# Recognition of a lysozyme inhibitor by an 82-residue minibinder

The target was the membrane-bound inhibitor of C-type lysozyme from Pseudomonadota.

Target sequence: MKRAIFCLTVLSVLATGACSRLHRGPDVQTLHYQCGTTPLTVRQNNRLSQVSLILDGKQLTLPQVASASGVRYDNGHYSFWSKGNRAFIERDGRVIIDDCILNGESGK

Starting binder sequence: DPEELSREELRRFLRDAYREFLRREGRFDAKKFDRFLEAAIERNPEKYRNYEFFVLAEGGRLRITVIGSKGFPSYIFIFKIQ

Co-folded model of the target and the binder:
Amino acid sequence: MKRAIFCLTVLSVLATGACSRLHRGPDVQTLHYQCGTTPLTVRQNNRLSQVSLILDGKQLTLPQVASASGVRYDNGHYSFWSKGNRAFIERDGRVIIDDCILNGESGK
Amino acid sequence: DPEELSREELRRFLRDAYREFLRREGRFDAKKFDRFLEAAIERNPEKYRNYEFFVLAEGGRLRITVIGSKGFPSYIFIFKIQ
């Protein structure tokens, strides 16, 4: 019986909350928007203050930038801008995708 | 359901809100204007229910992007920061 010296994962499980260490963490989320008839999937990385999405066949990574309203992510060409459950995308200062609504479980 | 607002109705609302904000504050502040605009919207929330307002101050300009839902059109309005 090796109770005294067992580094049983029991203690490591309790002490570490190993789930958070082994996951991508709550800092990264996948957000699903519906923009009219077009779905849009956005990976949000809150630790890096970035979003990633595929648009026009390209993978985009957009760092967070300043805004007065909501949260804006911009790489100098594309902008993803969210406020509450709404978002839109700009390219070169023009709205190219509007009326994106975050999908959820309730009230669909 | 509230009716669609015309581009001119939205412009007038935003211009009047911006002018009143400047009159009260004496100088421009983007975060304070966003809160002021939000309060103005909340005075008639049913009227604006299908619109969302995104405020940005950049390059000496106040930009307000109005995003319509339920098929309502979206607009960008630009005002000079004085």

All structures and binding effects described here were predicted by computation, and none was measured.

## The binder's first strand

The first trial combined p.Phe53Met and p.Phe54Gly in the binder's first strand with p.Ser69Asn in a loop. Phe53 had made a backbone hydrogen bond to target Lys83, and Phe54 had rested against target Trp81, Ser82, Lys83 and Phe88. Binder Ser69 had only grazed target Arg86 and Asp99. Prediction placed the variant far below the starting design, which remained the incumbent, or best design so far. No reliable bound arrangement emerged. Loss of the Phe54 ring was a plausible cause, though it was not tested alone.

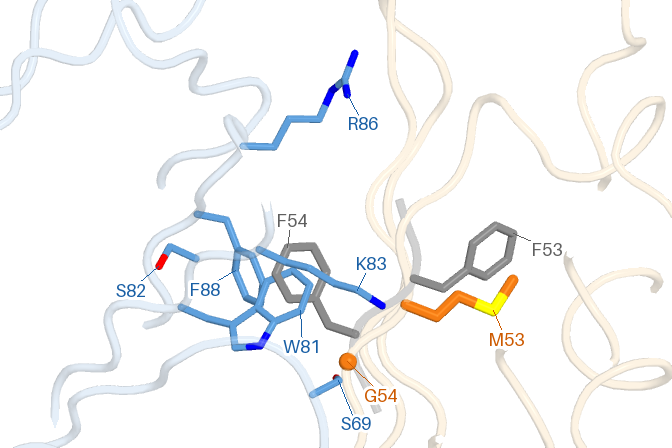
Binder p.Phe54Gly and p.Phe53Met near target Trp81, Lys83 and Phe88, with old side chains gray, new ones orange and target residues blue. Each close-up shows one of several predicted models, with close polar atoms joined by dashes; the text counts only contacts that most of the models share.

The second trial, p.Phe53Trp, enlarged the residue whose backbone bonded to target Lys83. The predicted outcome was essentially unchanged affinity, and the incumbent stayed. That bond survived, although one from the backbone of binder Arg49 to target Arg86 disappeared. A contact made through the main chain probably depended little on which ring was attached.

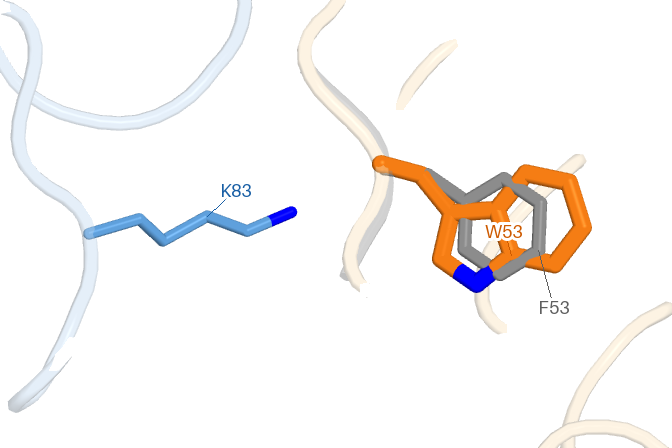
Binder p.Phe53Trp beside target Lys83.

The third trial, p.Phe54Tyr, added a hydroxyl to the ring lying on target Trp81, Ser82, Lys83 and Phe88. The substitution boosted predicted affinity and was carried forward. Tyrosine kept all these contacts except Ser82. Binder Glu52 left target Lys83 and formed salt bridges with target Arg86 and Lys108, while binder Arg49 lost its bond to Arg86. A more polar ring may have suited this partly aromatic, partly charged patch, or the gain may have come through Glu52.

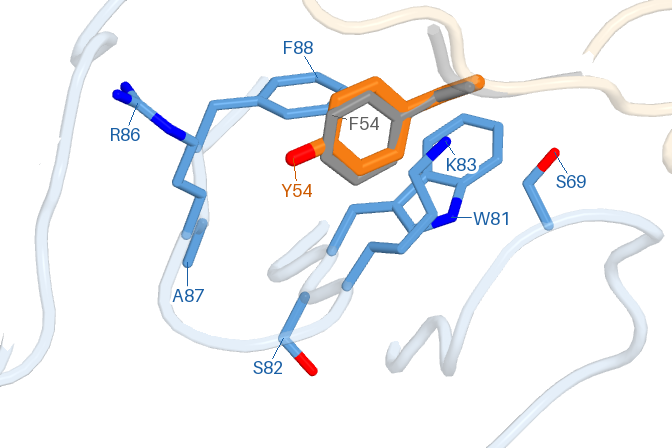
Binder p.Phe54Tyr among target Trp81, Ser82, Lys83 and Phe88.

The fourth trial joined p.Glu52Asn, p.Leu56Ala and p.Pro73Lys. In the strand, Glu52 had paired with target Arg86 and Lys108, and Leu56 had leaned on target Arg72 and Trp81; Pro73, in a binder loop, had no lasting contact. With these substitutions, predicted binding improved, and all three entered the incumbent. Asn52 only brushed Arg86, Ala56 retained Trp81, and Lys73 found no steady partner. Elsewhere, binder Glu58 formed a salt bridge with target Arg72, and binder Ile67 and Ile76 reached target Asp99 and Val95, respectively. Shortening residue 56 may have let the sheet settle differently, but no single substitution could be credited.

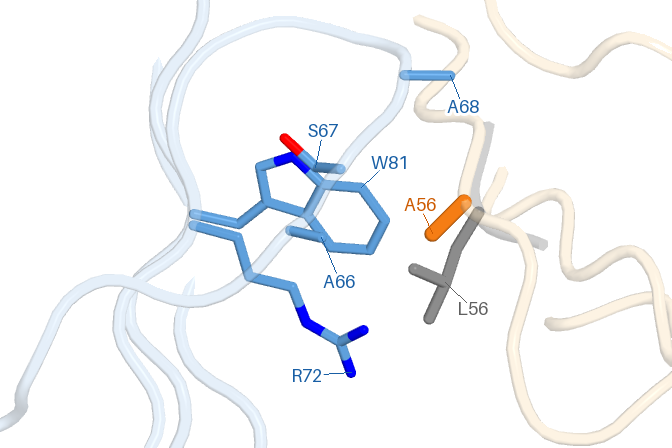
Binder p.Leu56Ala near target Ser67, Arg72 and Trp81.

The fifth trial, p.Phe53Tyr, returned to the backbone partner of target Lys83. The substitution was about neutral for predicted affinity and was not kept. The backbone bond again persisted, consistent with tolerance for different rings. Binder Asp34 gained a salt bridge to Lys83, while binder Lys31 and Ile76 lost their respective contacts with target Ser67 and Val95.

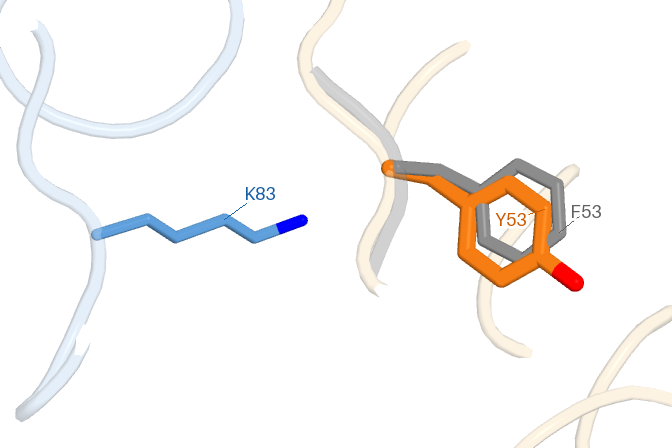
Binder p.Phe53Tyr beside target Lys83.

## The target's loops

The sixth trial combined p.Lys31Phe, p.Ser69His and p.Ile76Glu. Lys31, in the binder's second helix, had touched target Ala68 and bonded to the backbone of target Ser67. Binder Ser69 had skimmed target Arg86 and Asp99, and Ile76, in the third strand, had lain against target Val95. Modelling placed the variant below the incumbent. His69 hydrogen-bonded to both Arg86 and Asp99, but Phe31 kept only Ala68, Glu76 lay near target Glu90, and binder Ile67 parted from target Asp98 and Asp99. Repulsion between the glutamates and lost packing may together have outweighed the new bonds.

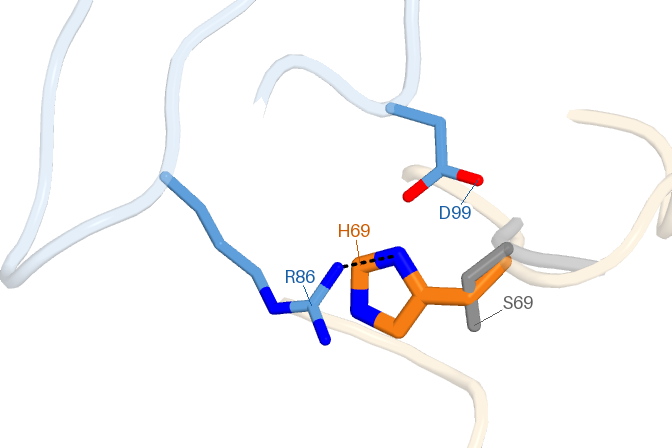
Binder p.Ser69His with target Arg86 and Asp99.

The seventh trial, p.Ala30Tyr, altered a helix residue in marginal contact with target Ala68. The predicted outcome was a large loss of affinity. Tyrosine touched Ala68 just as lightly, so the contacts did not explain the result.

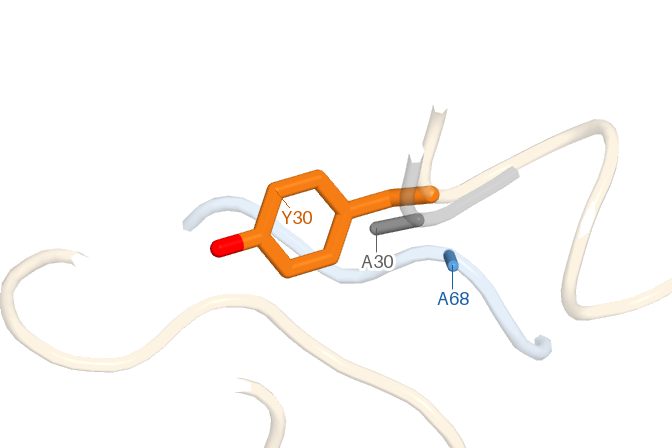
Binder p.Ala30Tyr near target Ala68.

The eighth trial made p.Val55Glu in the first strand. Val55 had shared main-chain hydrogen bonds with target Ala68 and Ser69 and had nestled against Ala68. The substitution compromised predicted affinity. Glutamate preserved the backbone pairing and added a bond to target Ser69, but the Ala68 packing vanished, as did the bond from binder Asp34 to that serine. The likely cost was placing a charge, which favors water, in a close-fitting site.

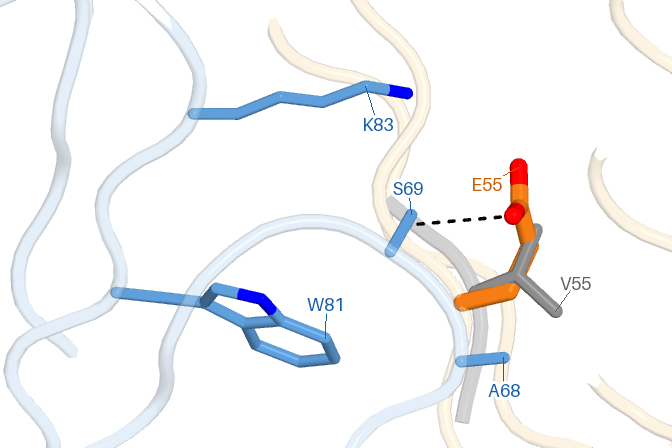
Binder p.Val55Glu with target Ala68, Ser69, Trp81 and Lys83.

## The aromatic patch and its margins

The ninth trial, p.Tyr54Leu, removed the ring that met target Trp81, Lys83 and Phe88. With leucine, predicted binding weakened greatly. It still reached all three, plus target Ser69. Binder Glu38 and Thr65 gained polar contacts, while binder Lys31 lost target Ser67 and binder Ile67 lost target Asp99. A branched side chain probably could not reproduce the broad, flat contact of a ring, even among the same neighbors.

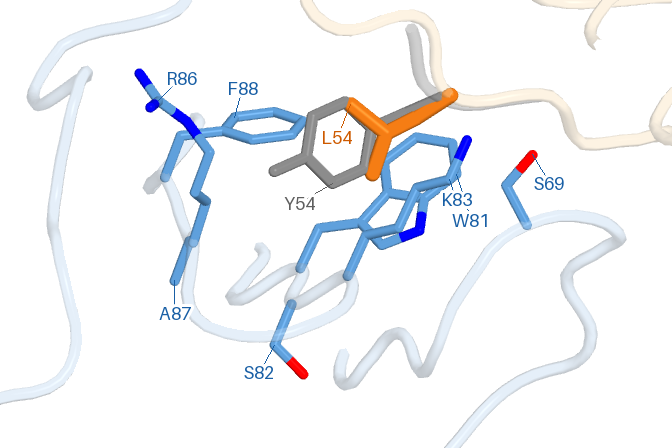
Binder p.Tyr54Leu among target Ser69, Trp81, Lys83 and Phe88.

The tenth trial, p.Thr65Val, changed a second-strand residue resting on target Phe88. The substitution enhanced predicted affinity and joined the incumbent. Valine touched the same ring. Exchanging a hydroxyl for a methyl preserved the branched shape and presumably gave the nonpolar Phe88 a better-matched partner.

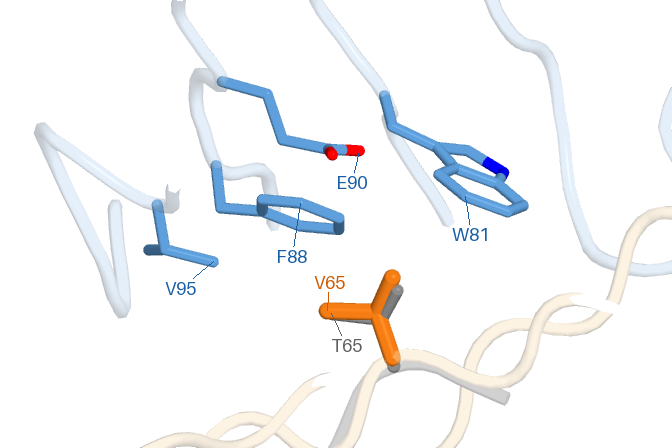
Binder p.Thr65Val near target Trp81, Phe88, Glu90 and Val95.

The eleventh trial, p.Val55Ile, lengthened the residue paired with target Ala68 and Ser69. Prediction placed it about level with the incumbent, and valine stayed. Isoleucine kept the backbone bonds and the Ala68 packing, so its extra carbon apparently added little.

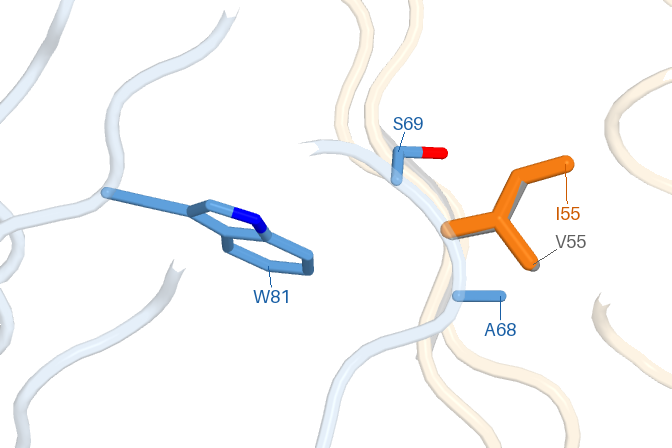
Binder p.Val55Ile with target Ala68, Ser69 and Trp81.

The twelfth trial, p.Ser69Arg, replaced the binder loop serine that lightly touched target Arg86 and Asp99. The predicted outcome was no appreciable change in affinity, and serine was retained. Arginine lay against both residues, but its positive charge near Arg86 may have offset the added contact.

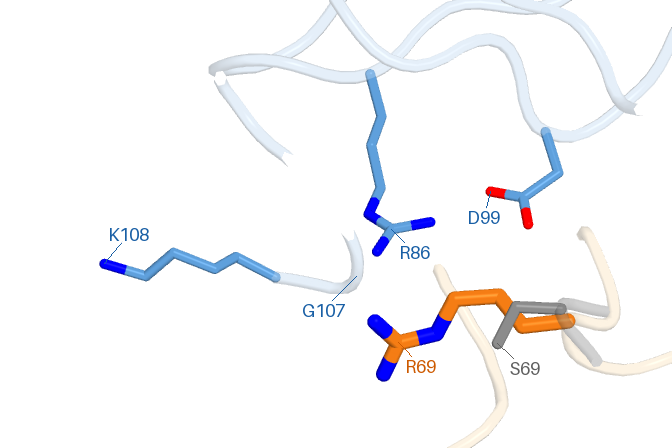
Binder p.Ser69Arg near target Arg86, Asp99 and Lys108.

The thirteenth trial combined p.Val55Gly, p.Val65Leu and p.Ser74Lys. Val55 had paired with target Ala68 and Ser69, Val65 had met target Phe88, and the loop residue Ser74 had hydrogen-bonded to target Asp98. The combination severely compromised predicted affinity. The complex could not be modelled with confidence. Glycine might have loosened the strand, leucine crowded Phe88 or lysine broken the loop's bond, but these possibilities could not be separated.

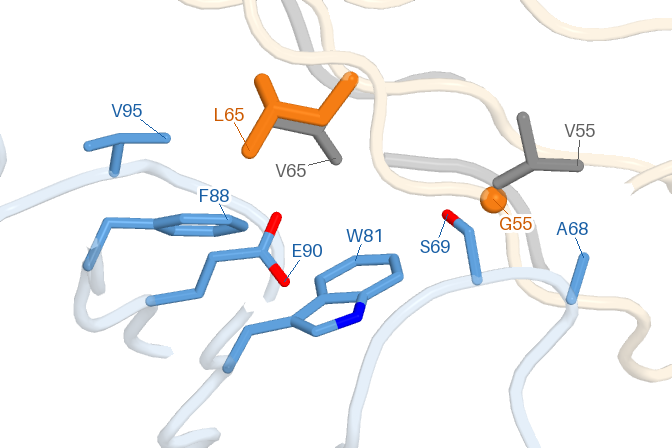
Binder p.Val55Gly and p.Val65Leu with target Ala68, Ser69 and Phe88.

The fourteenth trial, p.Tyr54Phe, took the hydroxyl off the ring contacting target Trp81, Lys83 and Phe88. With this reversal, predicted binding held roughly steady, and tyrosine stayed. Phenylalanine kept those partners and added target Ser82 and Arg86. Tyrosine's earlier advantage thus seemed to depend on context, perhaps on binder Glu52, which had since been replaced.

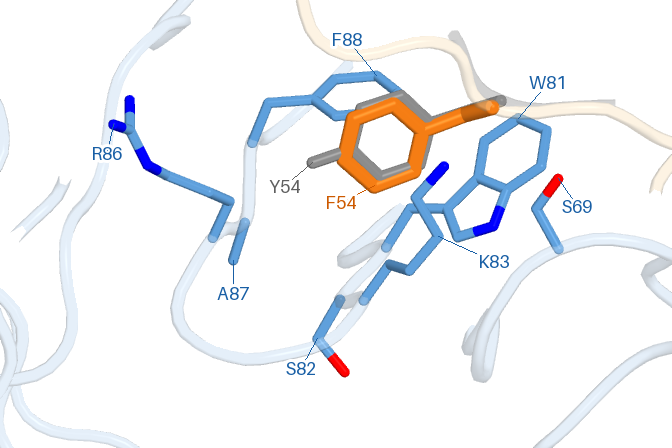
Binder p.Tyr54Phe among target Trp81, Ser82, Lys83, Arg86 and Phe88.

The fifteenth trial, p.Val55Leu, revisited the partner of target Ala68 and Ser69. The substitution was effectively neutral for predicted affinity and was not adopted. The backbone bonds remained, though neither Leu55 nor binder Lys31 pressed against Ala68. That packing therefore looked dispensable, supporting charge as the trouble with glutamate here.

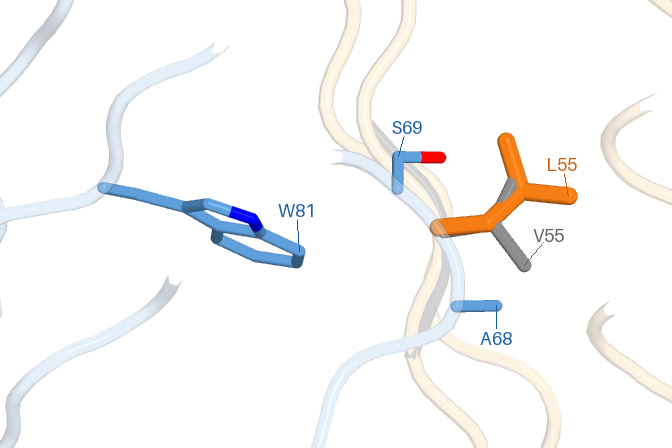
Binder p.Val55Leu with target Ala68, Ser69 and Trp81.

## The polar flanks

The sixteenth trial, p.Asp34Ala, trimmed a helix residue that had touched target Ala68 and Ser69 and hydrogen-bonded to the latter. Modelling placed the variant about level with the incumbent, which was retained. Alanine kept only Ala68, and binder Glu38 gained a salt bridge to target Lys83. Either the lost bond mattered little or the bridge compensated.

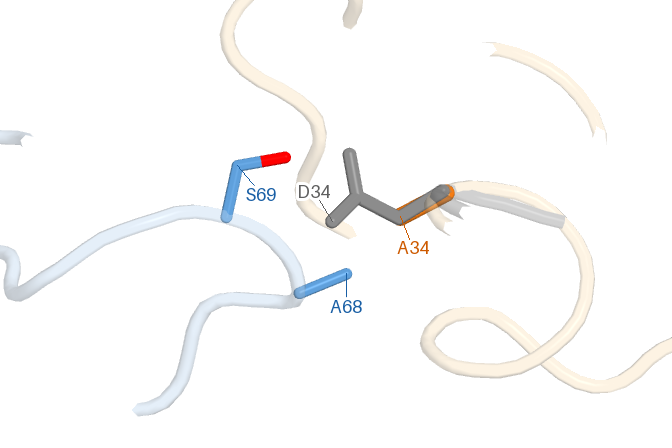
Binder p.Asp34Ala beside target Ala68 and Ser69.

The seventeenth trial joined p.Asp34Leu and p.Glu38Asn in the helix with p.Arg63His in the second strand. Asp34 had engaged target Ala68 and Ser69, Glu38 had no persistent partner, and Arg63 had formed a salt bridge with target Glu90 while lying near target Arg72. The predicted outcome was a large loss of affinity. Leu34 kept the packing without the hydrogen bond, Asn38 remained unengaged, and His63 touched target Trp81 and hydrogen-bonded to Glu90. Binder Ile76 gained target Glu90 and Arg94, while binder Ile67 lost target Asp99. Losing the salt bridge was a plausible cause, though the helix substitutions could also have contributed.

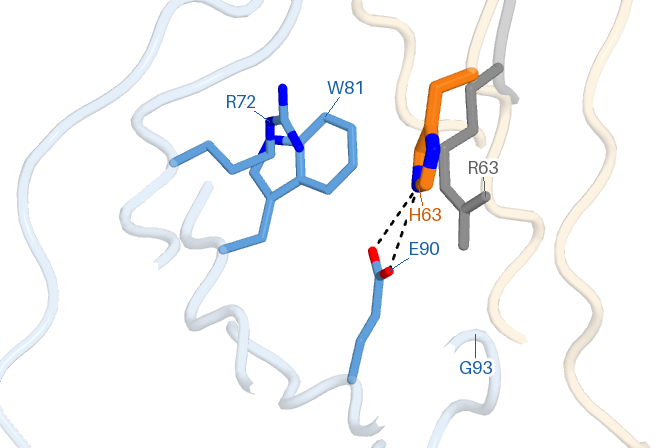
Binder p.Arg63His near target Arg72, Trp81 and Glu90.

The eighteenth trial combined p.Tyr54Phe, p.Ile67Met and p.Phe72Ser. Tyr54 had met target Trp81, Lys83 and Phe88, and Ile67, in the second strand, had spanned target Phe88, Val95, Asp98 and Asp99. Binder Phe72, in a loop, had no stable target contact. The substitutions sharply compromised predicted affinity. Phe54 again added target Ser82 and Arg86, but Met67 retained only Phe88. Binder Ala56 and Glu58 lost target Ser67 and Arg72, respectively, while binder Asp34 and Glu38 gained salt bridges to Lys83. Since p.Tyr54Phe alone had been neutral, poorer packing at position 67 or a structural role for Phe72 seemed likelier causes.

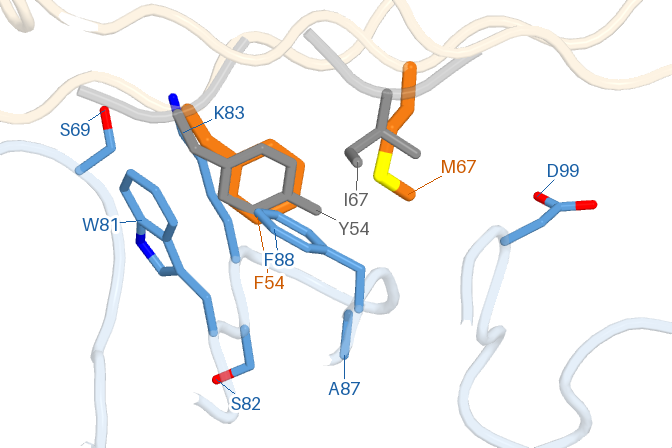
Binder p.Tyr54Phe and p.Ile67Met with target Trp81, Lys83, Phe88 and Asp99.

The nineteenth trial, p.Glu58His, replaced the first-strand residue salt-bridged to target Arg72. With histidine, predicted binding held about steady, and the incumbent stood. His58 made no lasting contact, suggesting that the bridge had contributed little.

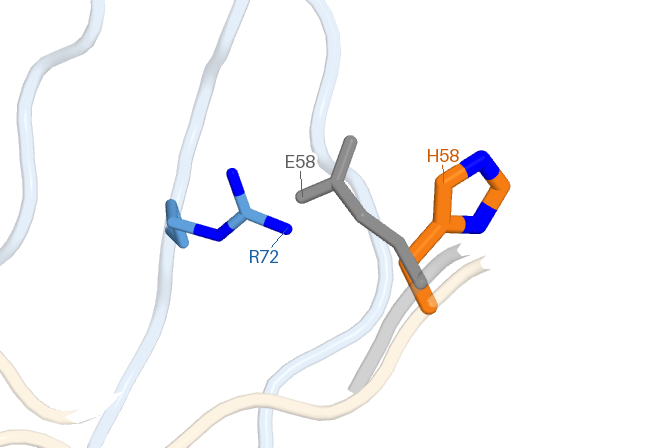
Binder p.Glu58His near target Arg72.

## The interface as a whole

The best design arose in the tenth trial and carried p.Glu52Asn, p.Phe54Tyr, p.Leu56Ala, p.Thr65Val and p.Pro73Lys. It was predicted to bind far better than the starting design, through a confidently modelled interface.

Final binder sequence: DPEELSREELRRFLRDAYREFLRREGRFDAKKFDRFLEAAIERNPEKYRNYNFYVAAEGGRLRIVVIGSKGFKSYIFIFKIQ

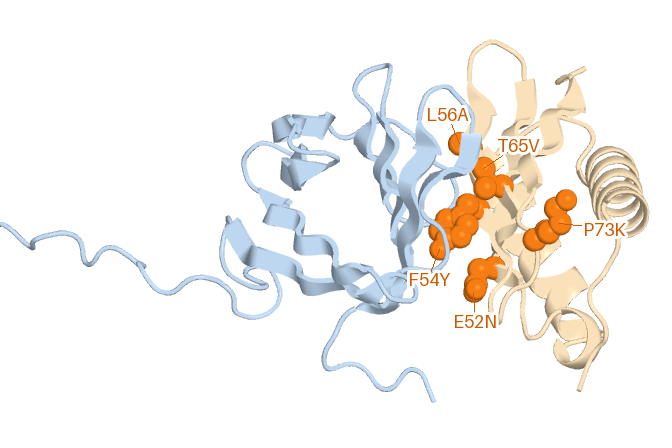
The final complex, with the target pale blue, the binder pale orange and side chains that differ from the start as orange spheres.

The predictions favored an aromatic ring, tyrosine or phenylalanine, at binder position 54 against target Trp81, Lys83 and Phe88, and valine over threonine at position 65 against Phe88. Position 55 paired its backbone with target Ala68 and Ser69 and accepted valine, isoleucine or leucine. Combined substitutions gave weaker support for a small residue at binder position 56, arginine at 63 facing target Glu90, and isoleucines at 67 and 76 around target Val95. Other rings at binder position 53, alanine at 34, histidine at 58 and arginine at 69 made little predicted difference.

The predictions disfavored leucine at binder position 54, glutamate at 55 and tyrosine at 30, and, less certainly, glycine in the first strand or an acidic side chain beside target Glu90. Overall, they favored well-fitted nonpolar surface beside an intact backbone pairing more consistently than additional polar contacts.